# A minibinder at a proline-centred site on a phosphatase domain

A proline near the start of a helix lay at the centre of the site studied here, with a second helix and several loop segments around it. The target was a phosphotyrosine protein phosphatase I domain-containing protein, and its partner was a helical minibinder of 66 residues. Nothing was measured: the structures were predicted, and each effect came from comparing how the modelled interfaces scored.

Target sequence: MADKHKDPPPRDGDSRLTVLFVCAHNSARSQMAEAYVDRLFPGRFLASSAGTEPTTLSPAVIEVMAEEGIDLSGHRAKNVNEFLGRTFDYVVTVCDQARESCPYFPGGGQRLHQSFADPSRCAGDRMEILACVRRIRDEIRAWLIGLWGET

Starting binder: MSKLRKFMIDMARSVGDEKAAAFFEKMSEAELIKMFKGNKSFIEQNPNMTPDLVRMYKELKKEYLQ

The proline, Pro59, touched the binder's Ala20, Phe23 and Phe24 in helix 2 and Met27 in the following loop. Binder helix 3 ran past the target loops bearing Thr56 and Ser73. All mutations were made in the binder, each time on the best design so far, called the incumbent.

## 1. Phe23Val and Met27Trp

In the starting design, Phe23 lay against the target's Pro59 and Ala60 on one helix and Arg126, Ile129 and Leu130 on the other, while Met27 touched Pro59 and Ile62. With valine and tryptophan in their places, the design scored far below the start, which remained the incumbent. The binder could not be placed reliably. Valine may have been too short to span the helices, or tryptophan too bulky for the loop.

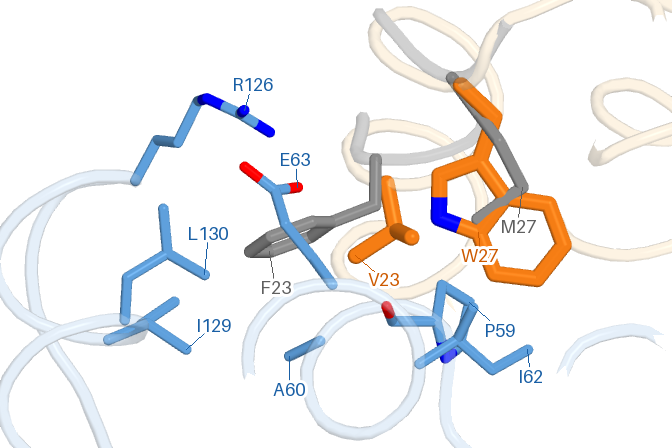
Phe23Val and Met27Trp laid onto the earlier pose, with old side chains in gray, new ones in orange, and target residues including Pro59, Ile62 and Leu130 in blue. Each close-up shows one of several predicted models, with close polar atoms joined by dashes; the description keeps to bonds found in a majority of the models.

## 2. Lys19Ile and Glu31Ile

Two charged residues became isoleucine. Lys19, in helix 2, had hydrogen-bonded to the target backbone at Ser120 and Cys122 and leaned on Ile129; Glu31, in helix 3, had touched target Ser73. The pair was predicted to be helpful, and this design became the incumbent.

Ile19 kept only the Ile129 contact, Ile31 grazed Ile62 and Ser73, and the binder's Phe23 now also reached target Glu63. A nonpolar neighbour may have suited Ile129, and the lost hydrogen bonds may have been worth little in competition with water.

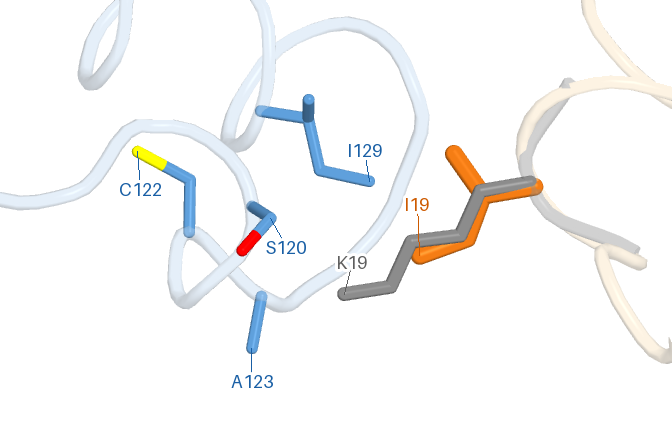
Lys19Ile beside target Ser120, Cys122 and Ile129.

## 3. Phe23Ile and Phe42Leu

Aliphatic side chains replaced Phe23, which bridged the target helices, and Phe42 of helix 3, which rested on target Thr55 and Thr56. The result scored below the incumbent. Ile23 retained Pro59, Ala60 and Leu130 but lost Glu63, Arg126 and Ile129, and Leu42 held only Thr56. The binder's Met35 also lost its backbone hydrogen bond to target Ser73, and its Asn39 left Thr56. Thinner packing across the interface was the likely cost.

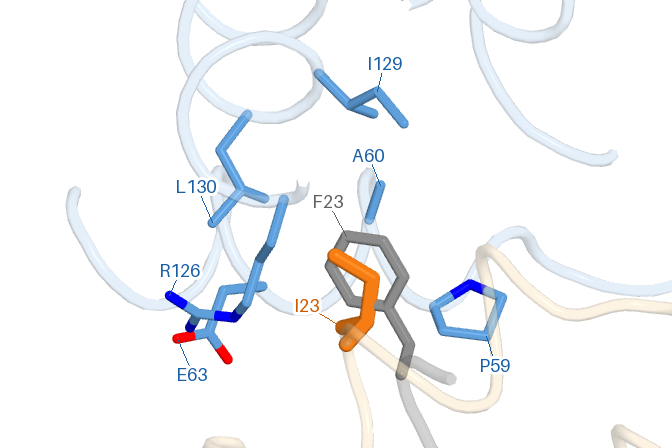
Phe23Ile among target Pro59, Glu63, Arg126, Ile129 and Leu130.

## 4. Ala20Gly and Lys26Tyr

Both mutations fell in helix 2, where Ala20 touched target Pro59 and Lys26 lay along target Arg126. Together they were predicted to be harmful. Tyr26 still met Arg126, but Gly20 hardly reached the proline. Glycine removes a methyl group and tends to destabilize helices, which could explain the decline, although the tyrosine may have shared the blame.

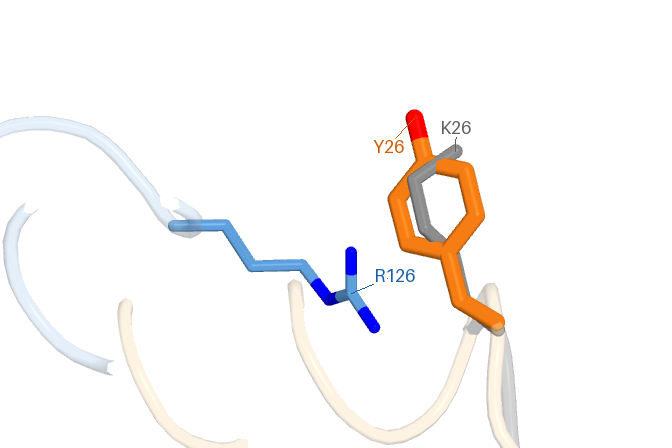
Lys26Tyr next to target Arg126.

## 5. Ile19Met and Ala20Ile

Ile19, against target Ile129, became methionine, and Ala20, against Pro59, became isoleucine. This design scored below the incumbent. Met19 reached Asp125 and Arg126 as well as Ile129, and Ile20 stayed on Pro59, so the contacts did not explain the loss. Touching more of the target was no guarantee of a better prediction.

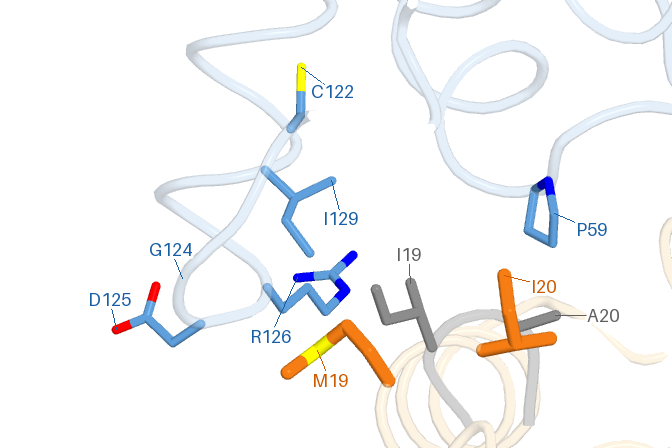
Ile19Met and Ala20Ile with target Pro59, Asp125, Arg126 and Ile129.

## 6. Met27Lys and Gly38Arg

Positive charges replaced Met27, which covered target Pro59 and Ile62, and Gly38 of helix 3, which skimmed the target loop around Gly74 and Arg76. The combination was predicted to be very harmful, and no dependable arrangement of the complex emerged. Burying lysine against nonpolar residues would be costly, and the new arginine might have been repelled by Arg76.

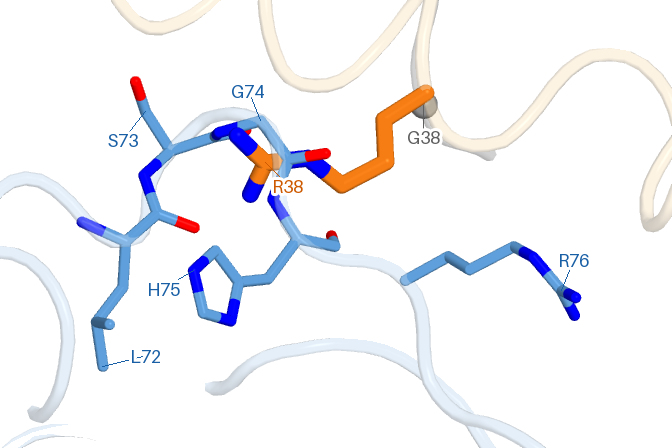
Gly38Arg laid onto the earlier pose, beside the target segment from Leu72 to Arg76.

## 7. Phe24Leu and Phe42Ile

Phe24 had touched target Pro59, and Phe42 had touched Thr55 and Thr56. With leucine and isoleucine in their respective places, the design scored above the incumbent and succeeded it.

Leu24 preserved the proline contact, while Ile42 kept both threonines and added Pro54. Isoleucine's compact, nonpolar shape may have fitted this loop better than a flat ring, though its effect was not separated from that of Leu24. The gain came even though binder Lys26 drew near the like charge of target Arg126.

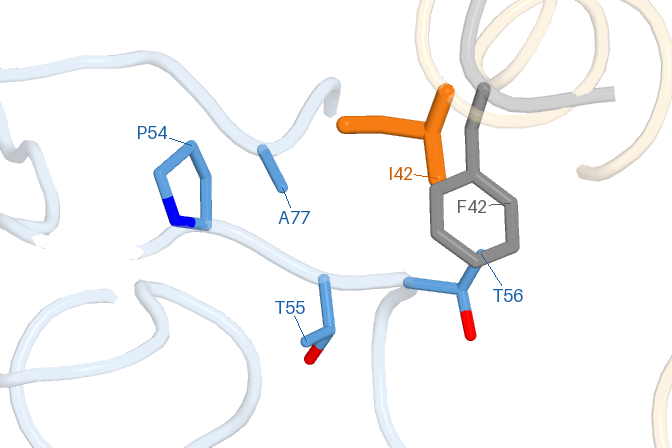
Phe42Ile with target Pro54, Thr55, Thr56 and Ala77.

## 8. Gly38Asn and Asn39Gly

Neighbours in helix 3 exchanged identities. Gly38 had made only glancing contact with target Gly74, His75 and Arg76, and Asn39 had rested on Thr56. The exchange scored far above the incumbent and was carried forward.

Asn38 settled against Gly74, Gly39 had no lasting contact with the target, and the binder's Ile42 gained target Ala77. Moving the side chain by one position plausibly let helix 3 sit more snugly against the loops, filling space in one place and freeing it in another.

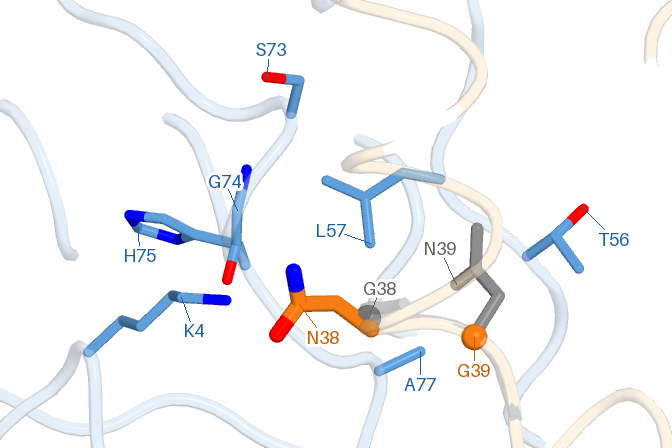
Gly38Asn and Asn39Gly near target Thr56, Gly74 and Ala77.

## 9. Met27Trp and Asn38Ser

Met27, on target Pro59 and Ile62, became tryptophan, while Asn38, on Gly74, became serine. These mutations were predicted to be strongly harmful.

The binder shifted. Trp27 hydrogen-bonded to Glu63 and lay against Pro59, Ala60, Arg126, Ile129 and Leu130, the target surface that Phe23 occupied in the incumbent. Ser38 hydrogen-bonded to target Ser73 and binder Asp17 to target Thr56, but the binder's Ile19 and Ala20 left Ile129 and Pro59. The large ring may have competed for the phenylalanine's site and pulled the interface out of register.

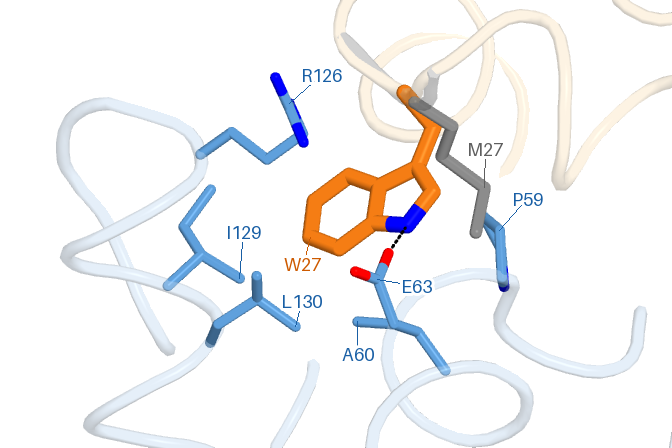
Met27Trp with the old binder laid onto the new pose, among target Pro59, Glu63, Arg126 and Leu130.

## 10. Phe23Ala and Ile42Phe

Phe23, between the target helices, was cut back to alanine, and Ile42, against target Pro54, Thr55, Thr56 and Ala77, reverted to phenylalanine. The design scored far below the incumbent, and its position on the target was uncertain. A methyl group probably left the ring's space empty, while the reversion may have spoiled the fit at the loop.

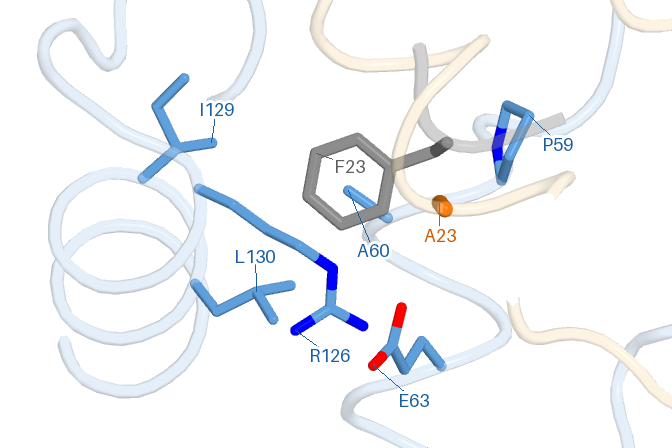
Phe23Ala facing target Pro59, Ala60, Arg126, Ile129 and Leu130.

## 11. Ala20Met and Ser41Tyr

Two small residues were enlarged: Ala20, on target Pro59, and Ser41 of helix 3, at the fringe of target Arg76 and Ala77. The predicted effect was very harmful. No trustworthy binding geometry was found, so crowding at either position was only a possible cause.

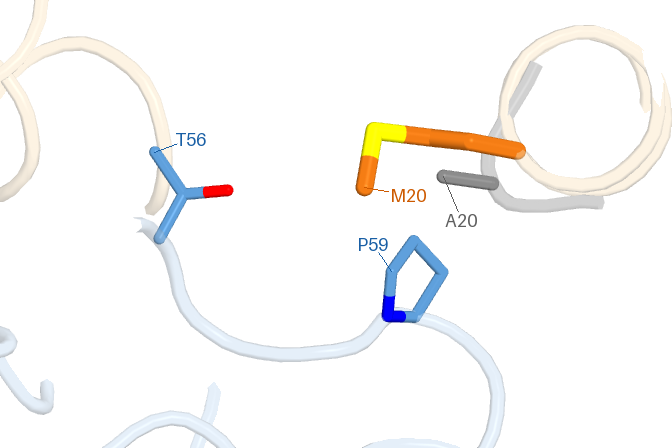
Ala20Met beside target Thr56 and Pro59.

## 12. Phe23Tyr and Lys34Glu

This design added a hydroxyl to the ring bridging the target helices and reversed the charge of Lys34, a helix 3 residue that formed a salt bridge with target Asp71 and touched Ser73. It scored far below the incumbent, without a well-defined placement. Glutamate would be expected to repel Asp71, and the hydroxyl may have been hard to accommodate in a largely nonpolar site.

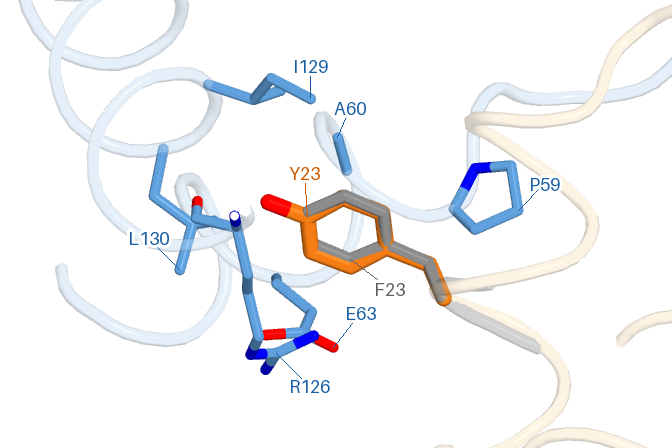
Phe23Tyr laid onto the earlier pose, with target Pro59, Glu63, Arg126 and Leu130.

## 13. Phe23Trp and Leu24Met

Tryptophan replaced Phe23 between the target helices, and methionine replaced Leu24 on Pro59. The pair was predicted to be harmful. Trp23 kept the phenylalanine's partners, now meeting Glu63 through a hydrogen bond, and Met24 stayed on Pro59. However, the binder's Lys26, Met27 and Met35 lost their packing against Arg126, Ile62 and Ser73, respectively. The larger ring may have propped the surfaces apart.

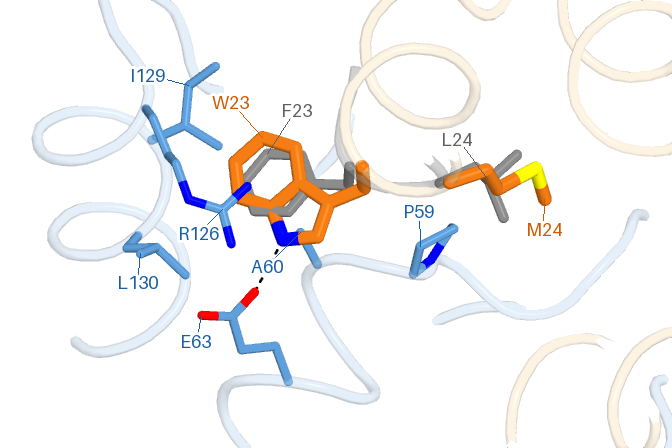
Phe23Trp and Leu24Met near target Pro59, Glu63 and Arg126.

## 14. Lys34Arg and Ile42Phe

Lys34, paired with target Asp71 and touching Ser73, became arginine, and Ile42, nestled against Pro54, Thr55, Thr56 and Ala77, became phenylalanine. The resulting design scored far below the incumbent.

Arg34 preserved the salt bridge and added a hydrogen bond to Ser73, whereas Phe42 lost Pro54 and Ala77. In agreement with design 7, this suggested a poorer fit for the ring, although a cost from arginine could not be excluded.

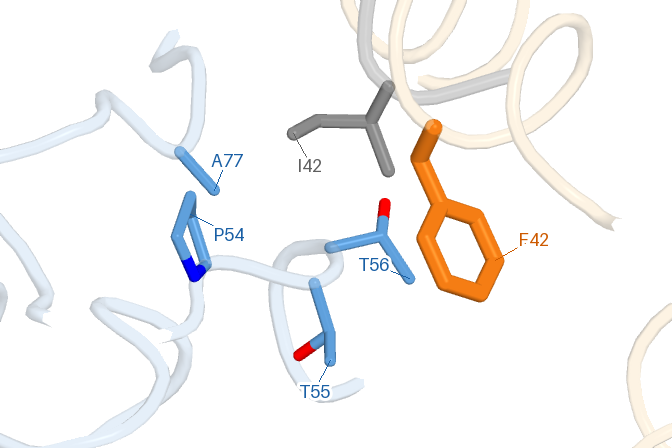
Ile42Phe with target Pro54, Thr55, Thr56 and Ala77.

## 15. Phe23Leu and Ile42Thr

Leucine took the place of Phe23 across the target helices, and threonine that of Ile42 at the Pro54 loop. This was predicted to be highly harmful, and the model gave no firm position for the binder. Leucine may have lacked the ring's reach. Threonine branches as isoleucine does, but is smaller and polar, so it probably offered the loop less nonpolar surface.

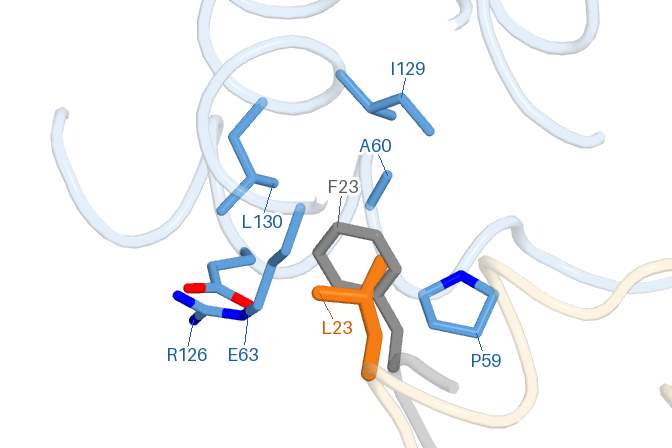
Phe23Leu among target Pro59, Ala60, Arg126, Ile129 and Leu130.

## 16. Ile19Asn and Phe23Asp

Ile19 and Phe23 both touched target Ile129, with the ring also reaching across to Pro59. Changed to asparagine and aspartate, they gave a design that scored far below the incumbent and had no reliable bound orientation. Both new side chains favor water, and burying the charged aspartate near target Glu63 was likely to be especially costly.

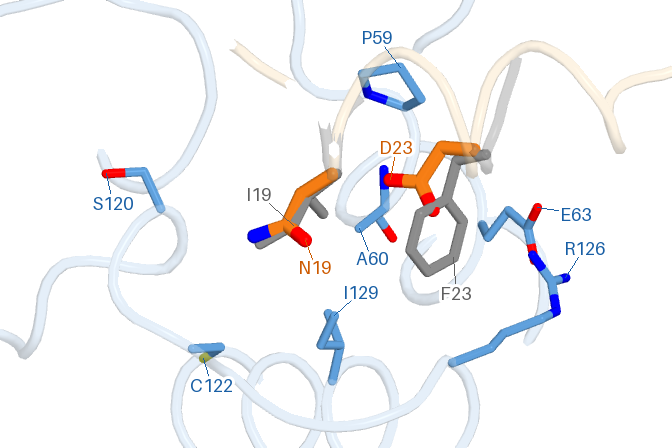
Phe23Asp and Ile19Asn laid onto the earlier pose, near target Pro59, Glu63, Cys122 and Ile129.

## 17. Ser41Trp and Ile42Lys

Ser41 had lightly brushed target Arg76 and Ala77, while Ile42 had engaged Pro54, Thr55, Thr56 and Ala77. Substituting tryptophan and lysine was predicted to be very harmful. Neither new residue stayed in contact with the target, so this end of helix 3 appeared to have lost its hold.

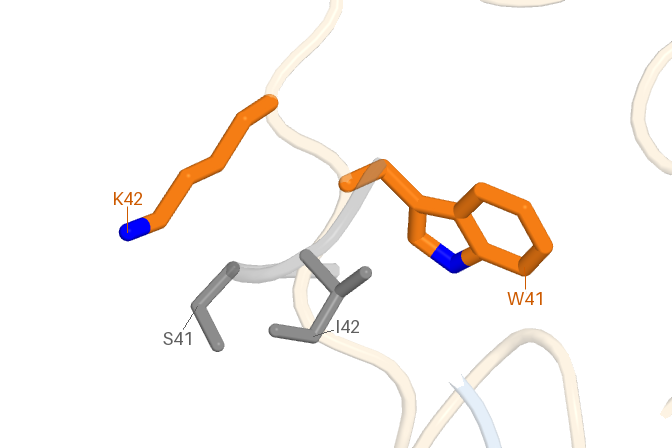
Ile42Lys and Ser41Trp with the old binder laid onto the new pose and no target residue close enough to be drawn.

## 18. Ala20Phe and Ser41Pro

Ala20, against target Pro59, became phenylalanine, and Ser41, just within reach of Arg76 and Ala77, became proline. The design scored far below the incumbent, and how it would sit on the target remained unresolved. The ring may have crowded Pro59, or the new proline may have distorted helix 3.

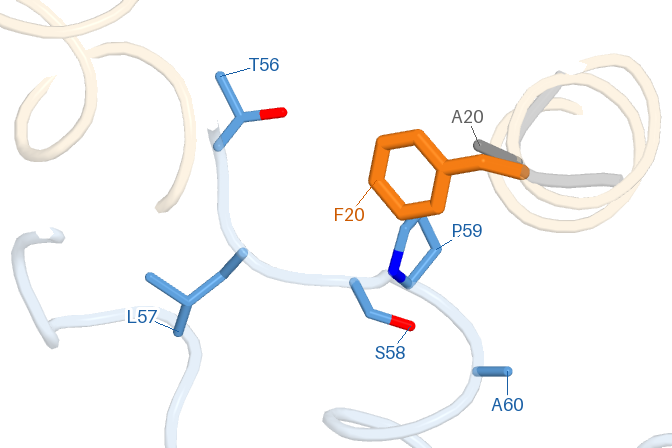
Ala20Phe laid onto the earlier pose, beside the target segment from Thr56 to Ala60.

## What the target wanted from a binder

Design 8 was the best overall. It carried Lys19Ile, Phe24Leu, Glu31Ile, Gly38Asn, Asn39Gly and Phe42Ile, scored far above the start, and had a confidently predicted interface.

Final binder: MSKLRKFMIDMARSVGDEIAAAFLEKMSEAILIKMFKNGKSIIEQNPNMTPDLVRMYKELKKEYLQ

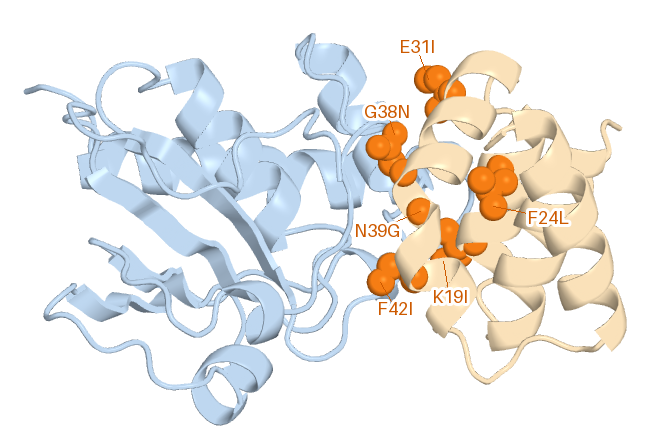
The final complex, with the target in pale blue, the binder in pale orange, and side chains that differ from the start as orange spheres.

Because mutations came in pairs, the preferences at single positions remained inferences. The predictions favored phenylalanine at binder position 23, spanning the target helices that bore Pro59 and Ile129; every design with a smaller, larger or more polar residue there scored below its incumbent. Around that ring they favored nonpolar side chains: isoleucine at 19, the small alanine at 20, leucine at 24 and methionine at 27.

Along helix 3, the favored design had isoleucine at 42 against target Pro54, Thr55, Thr56 and Ala77, asparagine at 38 against Gly74, and glycine at 39. Lysine at 34 supplied the salt bridge to Asp71, and methionine at 35, never varied, covered Ile62 and Ser73.

The predictions argued against extra bulk at 20, 27 or 41, glycine at 20, proline at 41, charge at 23 or 27, an acid at 34, and a ring or polar group at 42. Overall, they favored closely fitted nonpolar surfaces, and added hydrogen bonds did not rescue designs that disturbed that fit.